The target was a bacterial HicB family protein.

Target sequence: MKKQHAFTAIIEHEGDGYTALCPELDIASQGDSVERARKNLTEAIELFFEAASETEIQKRLHEV

Starting nanobody (VHH), numbered sequentially along the chain: QWQLVESGGGLVQAGGSLRLSCTASGFSLEDNLAGWYRQTAGNEREWVALIASGGTTIYADSVKGRFTISRDNAKNTVYLQMNSLKPEDTAVYYCTALEKDENDELDVAYWGQGTPVTVSS

A model of the two together, with the target as the first chain:
């Protein structure tokens, strides 16, 4: 069974740019705009699910 | 003709550092995703670090805080700085590049030949 996971994006202005953080997965990105930072975060999350082992994915999803 | 060439592997004492390099020819790393996997004998390759076209990086938990991936677009090269090395980091390290297919899905397009890293206790 496949399920969609809802993830949080916390975006902050930092210096001349923006950072985006997904705290559920401990993944962060940057961009020169809010839109770029969010897009980069989405890409990083997708890469994580493609690259990481099932064990690492479950660990991050249950690490509360 | 598309190629990835790794270098920088070797023998190092535990607690030491190594810097791996991976230079692409025939395609631009700036427009693609690049990364590092490693493999010990008898096991499948495991993810170490990836860097996306926009510069976003992700790391496996086992190396987070110790390894840093970076890219120099002018040299078409991706680096893996490995600090605080442990014997468990001993593996052959492979450079990879990923492309998006026609459906914008990621697919591993290229693997390097591998560079062996040995960390002695």
């Amino acid at each position: 069974m496949k399920k969609q996971h809802a993830f949080t994006a916390i975006i902050e202005h930092e210096g001349d740019g923006y950072t985006a953080l997904c705290p559920e997965l401990d993944i962060a990105s940057q961009g020169d705009s809010v839109e770029r930072a969010r897009k980069n975060l989405t890409e990083a999350i997708e890469l994580f699910f493609e690259a990481a082992s099932e064990t690492e994915i479950q660990k991050r999803l249950h690490e509360v | 003709q598309w190629q990835l060439v790794e270098s920088g592997g070797g023998l190092v004492q535990a607690g030491g550092s190594l810097r791996l390099s991976c230079t692409a020819s025939g395609f631009s790393l700036e427009d693609n995703l690049a990364g590092w996997y490693r493999q010990t004998a008898g096991n499948e390759r495991e993810w170490v670090a990836l860097i996306a076209s926009g510069g976003t990086t992700i790391y496996a938990d086992s190396v987070k805080g110790r390894f840093t991936i970076s890219r120099d677009n002018a040299k078409n090269t991706v680096y893996l700085q490995m600090n605080s090395l442990k014997p468990e980091d001993t593996a052959v390290y492979y450079c990879t590049a990923l492309e998006k297919d026609e459906n914008d899905e990621l697919d591993v397009a290229y693997w390097g030949q591998g560079t062996p890293v040995t960390v002695s206790s």

All structures and effects on binding were computed rather than measured, and each outcome reflected how a structure prediction model judged the interface.

In the first trial, serine in place of the binder's Ala52, in CDR2, was predicted to impair binding. The alanine had only grazed target Glu43 and Leu47, yet with serine the binder could not be placed reliably. A hydroxyl may have been unwelcome beside the leucine, although such light contacts explained little. The starting design remained the parent sequence.

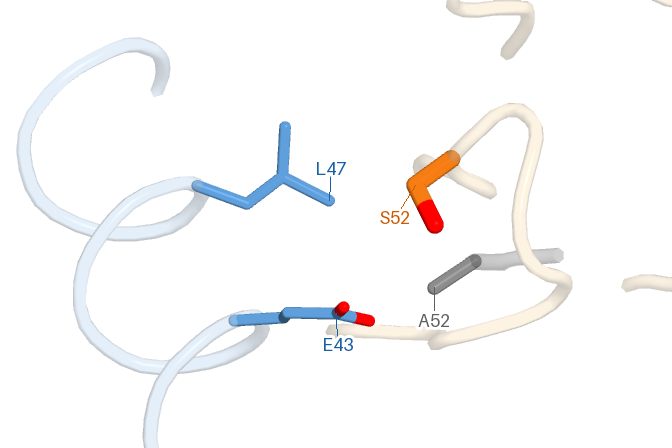
Serine (orange) in place of binder Ala52 (gray), with target Glu43 and Leu47 in blue. Dashes in these pictures mark polar contacts in a single prediction; the discussion ignores those that don't recur across predictions.

Tryptophan in place of Ile58 in CDR2, together with asparagine in place of Leu106 in CDR3, was expected to give a weaker binder. Ile58 had rested against target Ala44, Leu47 and Phe48, and Leu106 against target Leu47 and Glu50. The variant had no dependable binding position. Either excess bulk or added polarity could have disturbed this largely nonpolar helical surface, and neither substitution was kept.

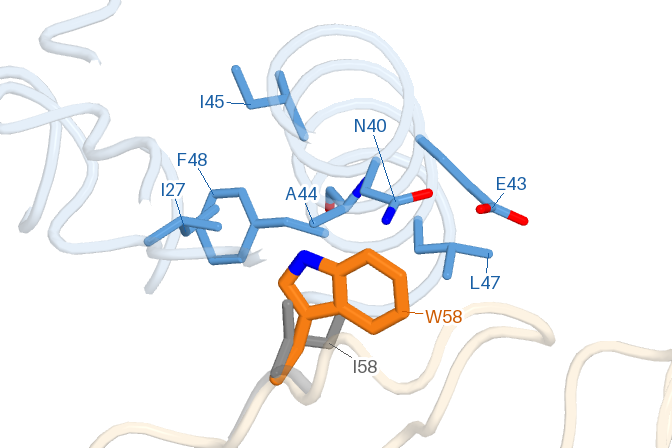
Tryptophan in place of binder Ile58, overlaid on the parent pose, with target residues including Ala44, Leu47 and Phe48.

Arginine in place of Leu33, in CDR1, was predicted to improve binding. Like the leucine, it packed against target Leu47, but it also formed a salt bridge with target Glu50. Its hydrocarbon stem and charged tip probably suited this pairing of nonpolar and acidic neighbors. Binder Ser53 and Gly54 gained hydrogen bonds to target Glu43, while binder Asp61 and Leu106 lost packing contacts. This variant became the parent sequence.

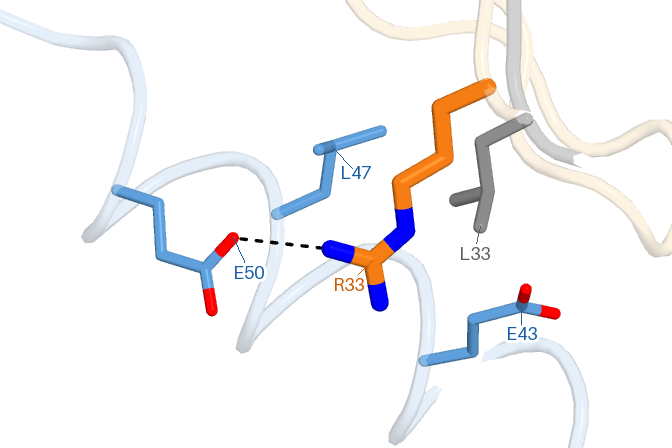
Arginine in place of binder Leu33, with target Glu43, Leu47 and Glu50.

With arginine in place of Lys100, in CDR3, predicted binding was essentially unchanged. The lysine had only brushed target Glu43, and the arginine found no consistent partner, so little was lost or gained. The parent sequence kept its lysine.

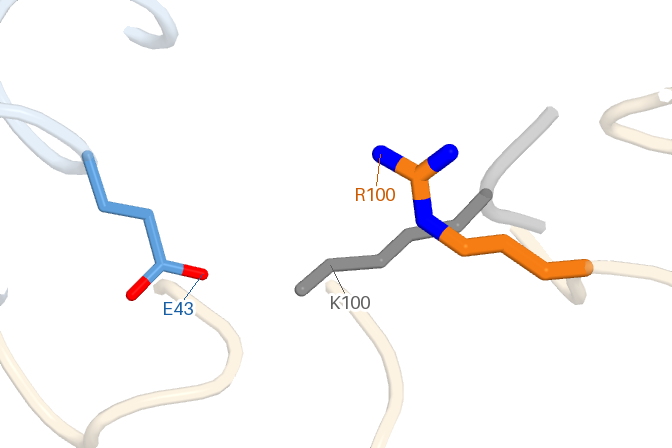
Arginine in place of binder Lys100, with target Glu43.

Tyrosine in place of Ile51 and leucine in place of Thr56, both in CDR2, were predicted to impair binding severely. Ile51 had made marginal contact with target Leu47, whereas Thr56 had sat against target Ser29 and Ala44. No reliable arrangement of the complex emerged. The larger side chains may have distorted the loop or crowded the interface, and both were discarded.

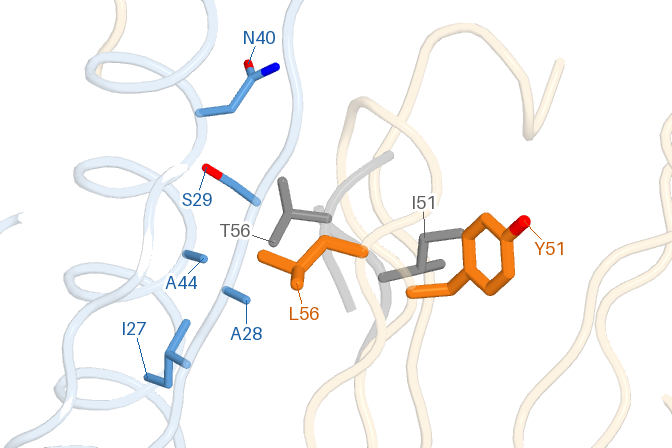
Leucine in place of binder Thr56 and tyrosine in place of Ile51, with target residues including Ser29, Asn40 and Ala44.

Asparagine in place of Ser53, in CDR2, made little difference to predicted binding. Serine had hydrogen-bonded to target Glu43 through both backbone and side chain, whereas asparagine simply packed against it. The contacts did not show why losing those bonds cost so little. The substitution was not carried forward.

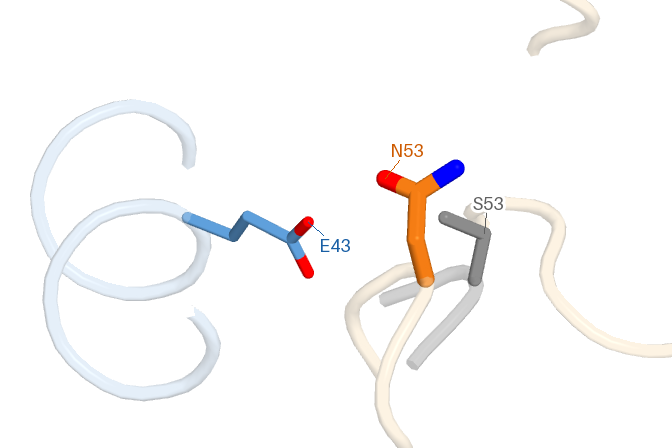
Asparagine in place of binder Ser53, with target Glu43.

A variant with threonine in place of Ala52 and valine in place of Thr56 was expected to bind about as well as the parent sequence. Thr52 kept the alanine's contact with target Glu43 and added Ala44, while Val56 retained target Ser29 and Ala44 and added Asn40. Broader CDR2 packing thus brought no evident benefit, and the parent sequence stood.

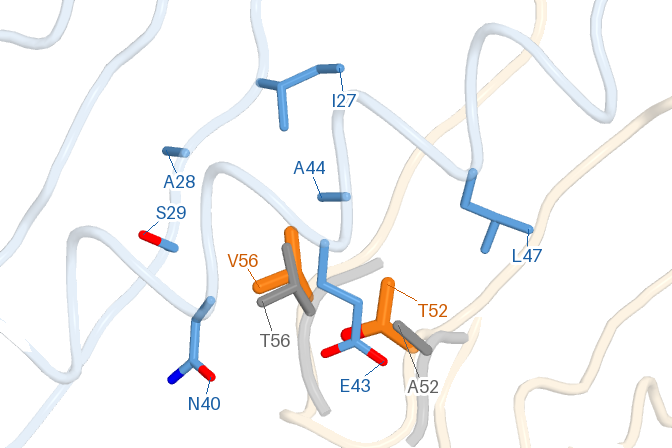
Valine in place of binder Thr56 and threonine in place of Ala52, with target residues including Ser29, Asn40, Glu43 and Ala44.

Lysine in place of Glu105, in CDR3, was predicted to leave binding much as it was. It removed a negative charge from near target Glu50, but made no persistent contact of its own. Elsewhere, binder Asp61 regained its packing against target Glu56. Any repulsion from the original glutamate had probably been mild, and the lysine was not adopted.

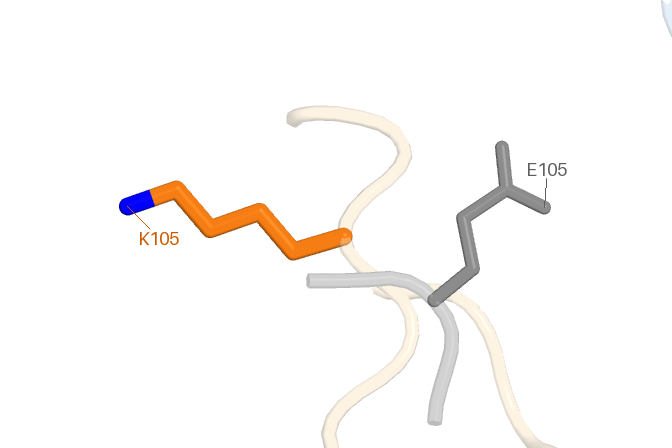
Lysine in place of binder Glu105, with the parent binder overlaid on the variant's pose and no target residue near enough to draw.

Proline in place of Arg33, combined with threonine in place of Ser53, was expected to yield a stronger binder. Proline maintained the packing against target Leu47 but gave up the salt bridge to Glu50. Threonine kept the side-chain hydrogen bond to target Glu43, though not the backbone one. Binder Leu106 regained contact with target Leu47, and binder Lys64 lost a hydrogen bond to the backbone of target Asp26. These exchanges did not readily explain the gain; the more constrained residues may have steadied their loops. Both entered the parent sequence.

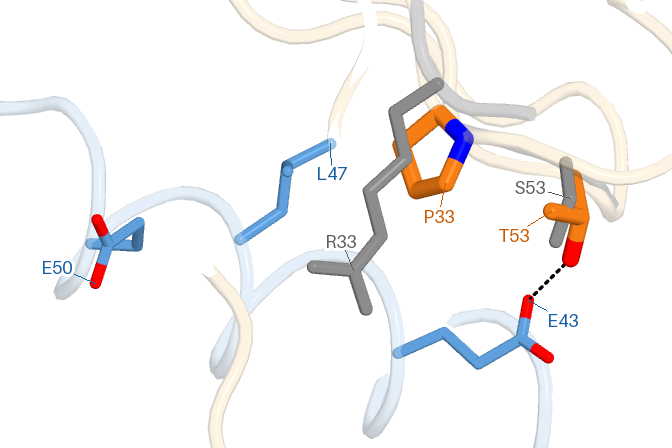
Proline in place of binder Arg33 and threonine in place of Ser53, with target Glu43, Leu47 and Glu50.

Aspartate in place of Tyr59 in CDR2 and methionine in place of Leu98 in CDR3 had no appreciable effect on predicted binding. Position 59 still hydrogen-bonded to target Arg60 through its backbone, an interaction that needs no particular side chain. Methionine settled against target Leu47 and Glu50, which leucine had scarcely reached, without a net advantage for the pair. Neither was retained.

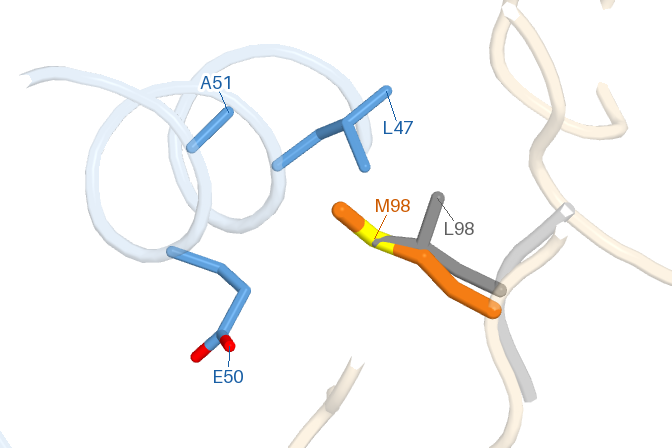
Methionine in place of binder Leu98, with target Leu47, Glu50 and Ala51.

Arginine in place of Lys100 and arginine in place of Asp107, both in CDR3, were predicted to improve binding. Position 100 went from a glancing contact with target Glu46 to a salt bridge, and position 107 exchanged a like-charge approach to target Glu50 for another salt bridge. Binder Thr53 and Leu98 also gained packing against target Glu43 and Leu47, respectively. A better charge match to the acidic helix was the likely cause. Since Arg100 alone had been neutral in an earlier background, the benefit may have depended on Arg107 or on the combination. Both were carried forward.

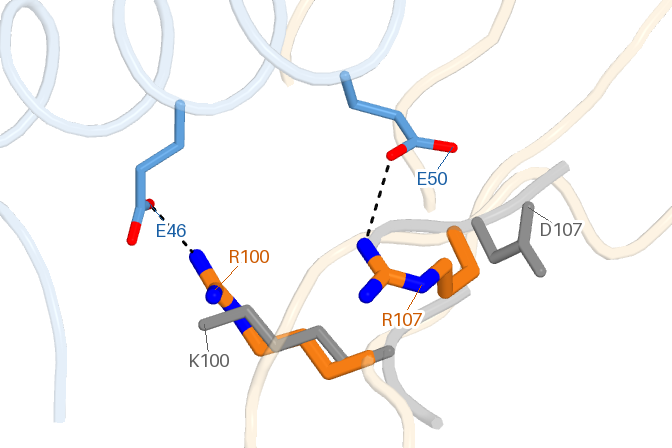
Arginines in place of binder Asp107 and Lys100, with target Glu46 and Glu50.

Threonine in place of Ala52, this time with arginine in place of Tyr59, was expected to make a weaker binder. Threonine extended the packing from target Glu43 to Ala44 and Leu47, and Arg59 preserved the backbone hydrogen bond to target Arg60. Binder Lys64 no longer lay near that arginine's like charge, but binder Gly54 lost its backbone bond to target Glu43, suggesting an unfavorable shift in CDR2. The parent sequence was left unchanged.

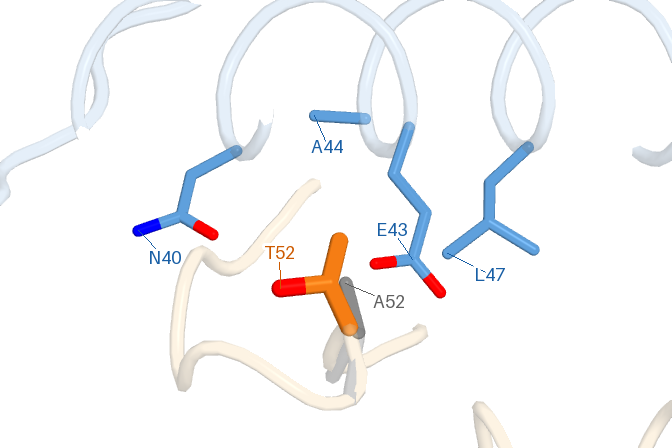
Threonine in place of binder Ala52, with target Asn40, Glu43, Ala44 and Leu47.

The next trial put arginine in place of Glu99 and phenylalanine in place of Leu106, both in CDR3, and was predicted to improve binding. Leucine had contacted target Glu46 and Leu47; the aromatic ring covered these as well as Glu43 and Glu50, while binder Leu98 lost its packing against target Leu47. Position 99 had no lasting contact before or after. The wider coverage of the helix plausibly helped, but the charge reversal might also have favored an acidic surface from a distance. The pair joined the parent sequence.

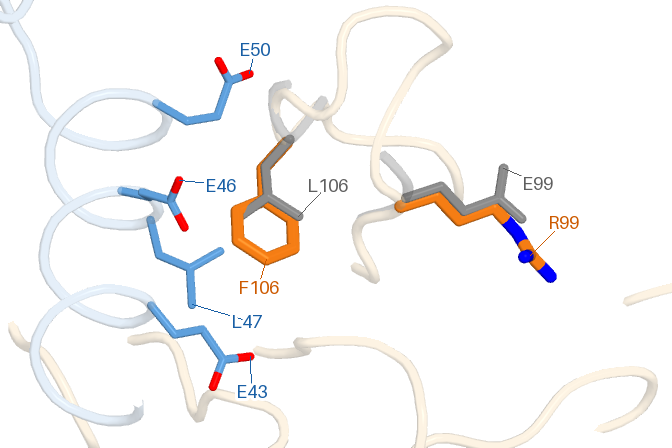
Phenylalanine in place of binder Leu106 and arginine in place of Glu99, with target Glu43, Glu46, Leu47 and Glu50.

Valine in place of Thr56, with leucine in place of Phe106, was predicted to impair binding. Valine again added target Asn40 to its contacts, but leucine no longer reached target Glu43 or Glu50. New packing by binder Trp47 and Leu98 evidently did not compensate. Because Val56 had been tolerated in an earlier pair, loss of the ring was the likelier cause, although it was not tested alone. Neither substitution was kept.

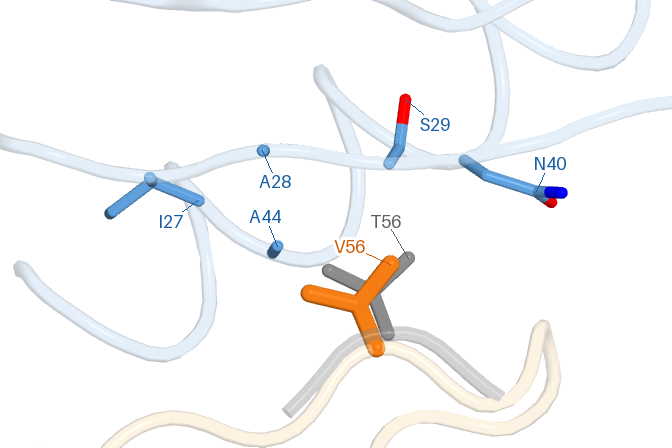
Valine in place of binder Thr56, with target residues including Ser29, Asn40 and Ala44.

With threonine in place of Ala52 and leucine in place of Asn103, the nanobody was expected to be a weaker binder. Neither residue at CDR3 position 103 engaged the target consistently. Threonine again spread from target Glu43 onto Ala44 and Leu47, and binder Gly54 again lost its hydrogen bond to target Glu43. That recurring loss may have outweighed new contacts of binder Leu50 with target Leu47 and binder Glu105 with target Lys2. The variant was set aside.

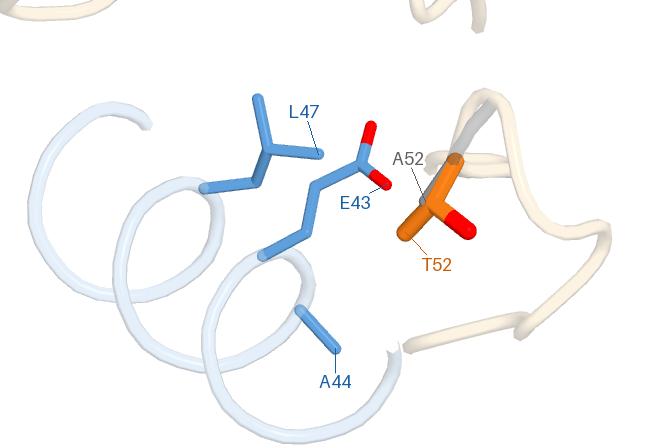
Threonine in place of binder Ala52, with target Glu43, Ala44 and Leu47.

Glycine in place of Pro33, in CDR1, was predicted to impair binding greatly. Proline had packed against target Leu47, which glycine hardly reached, and binder Ile58 also lost contact with that leucine. Binder Tyr37 and Leu50 gained contacts with target Ala51 and Leu47, respectively. Removing the side chain probably left the nonpolar patch poorly covered and may also have loosened the loop. Proline stayed in the parent sequence.

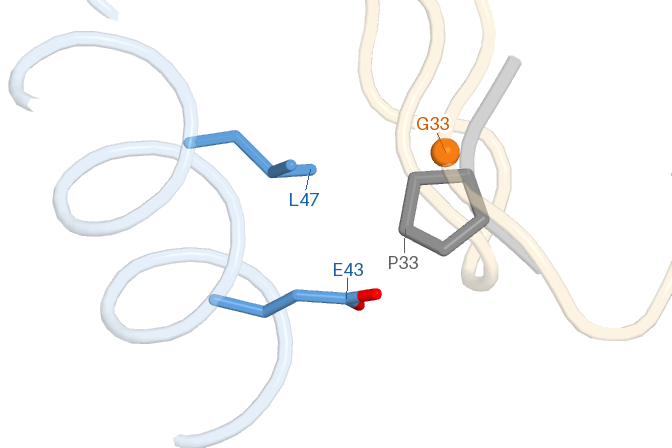
Glycine in place of binder Pro33, with target Glu43 and Leu47.

Valine in place of Leu98 and lysine in place of Arg100, both in CDR3, were expected to produce a weaker binder. Valine packed against target Leu47, which leucine had only skimmed, and lysine preserved the salt bridge to target Glu46. The contacts therefore offered no clear explanation, and both substitutions were dropped.

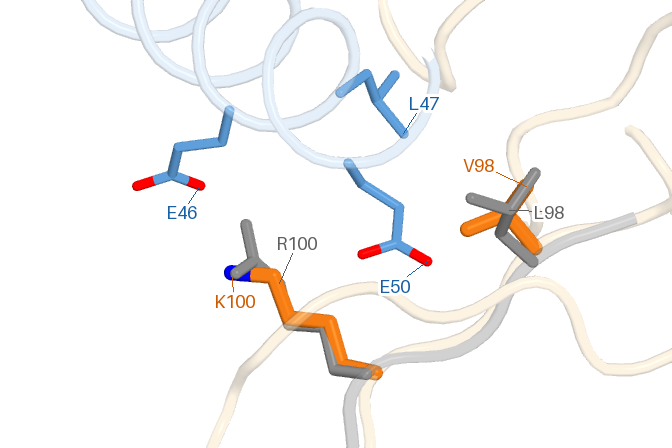
Valine in place of binder Leu98 and lysine in place of Arg100, with target Glu46, Leu47 and Glu50.

A variant carrying arginine in place of Ile58 and methionine in place of Phe106 was expected to be a far weaker binder. Ile58 had packed against target Ile27, Leu47 and Phe48, and Phe106 had lain along the acidic helix. The nanobody now adopted a different pose, with Arg58 forming a salt bridge to target Glu50 and Met106 touching target Asp26. A charge in the nonpolar patch, loss of the ring, or both may have undermined the original arrangement. The parent sequence was retained.

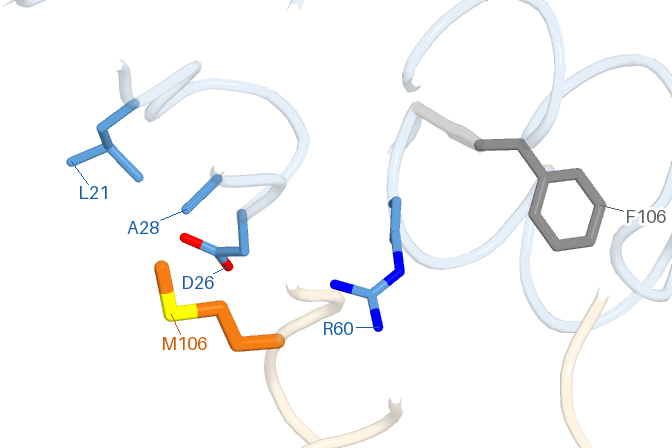
Methionine in place of binder Phe106, with the parent binder overlaid on the variant's pose and target Leu21, Asp26, Ala28 and Arg60 shown.

The best design overall differed from the start by Pro33, Thr53, Arg99, Arg100, Phe106 and Arg107. It was expected to be a far stronger binder than the starting nanobody, although its interface was modelled with only moderate confidence.

Final sequence: QWQLVESGGGLVQAGGSLRLSCTASGFSLEDNPAGWYRQTAGNEREWVALIATGGTTIYADSVKGRFTISRDNAKNTVYLQMNSLKPEDTAVYYCTALRRDENDEFRVAYWGQGTPVTVSS

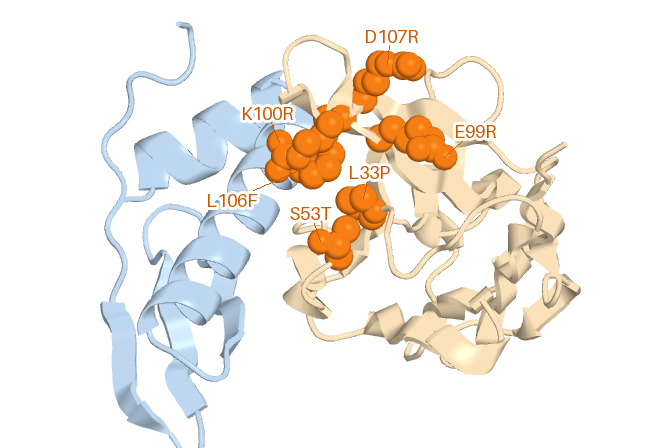
The final complex, with the target in pale blue, the binder in pale orange and side chains that differ from the start as orange spheres.

The predictions favored nonpolar cover around target Leu47 and Phe48, supplied by the binder's Pro33, Ile58 and framework Trp47, with an aromatic ring at position 106 lying along the helix. In CDR2 they favored compact residues: alanine at 52, Thr53 and Gly54 hydrogen-bonding to target Glu43, and Thr56 against target Ser29 and Ala44. Positive charge in CDR3 appeared to suit the target's glutamates. Binder Arg100 paired with target Glu46, although the bridge from Arg107 to target Glu50 was not among the final contacts. Additional polar anchors persisted from the start, with binder Asp61 bridging to target Lys59 and Arg60, binder Lys64 to target Asp26, and the backbone of binder Tyr59 bonding to target Arg60.

The predictions disfavored glycine at binder position 33 and serine at 52, each tested alone. Paired substitutions argued less directly against tryptophan or arginine at 58, a nonaromatic residue at 106, joint enlargement of 51 and 56, and threonine at 52, which was neutral in one pairing and unfavorable in two. Extra contacts did not reliably improve predicted binding, particularly when existing packing or hydrogen bonds were lost along the way.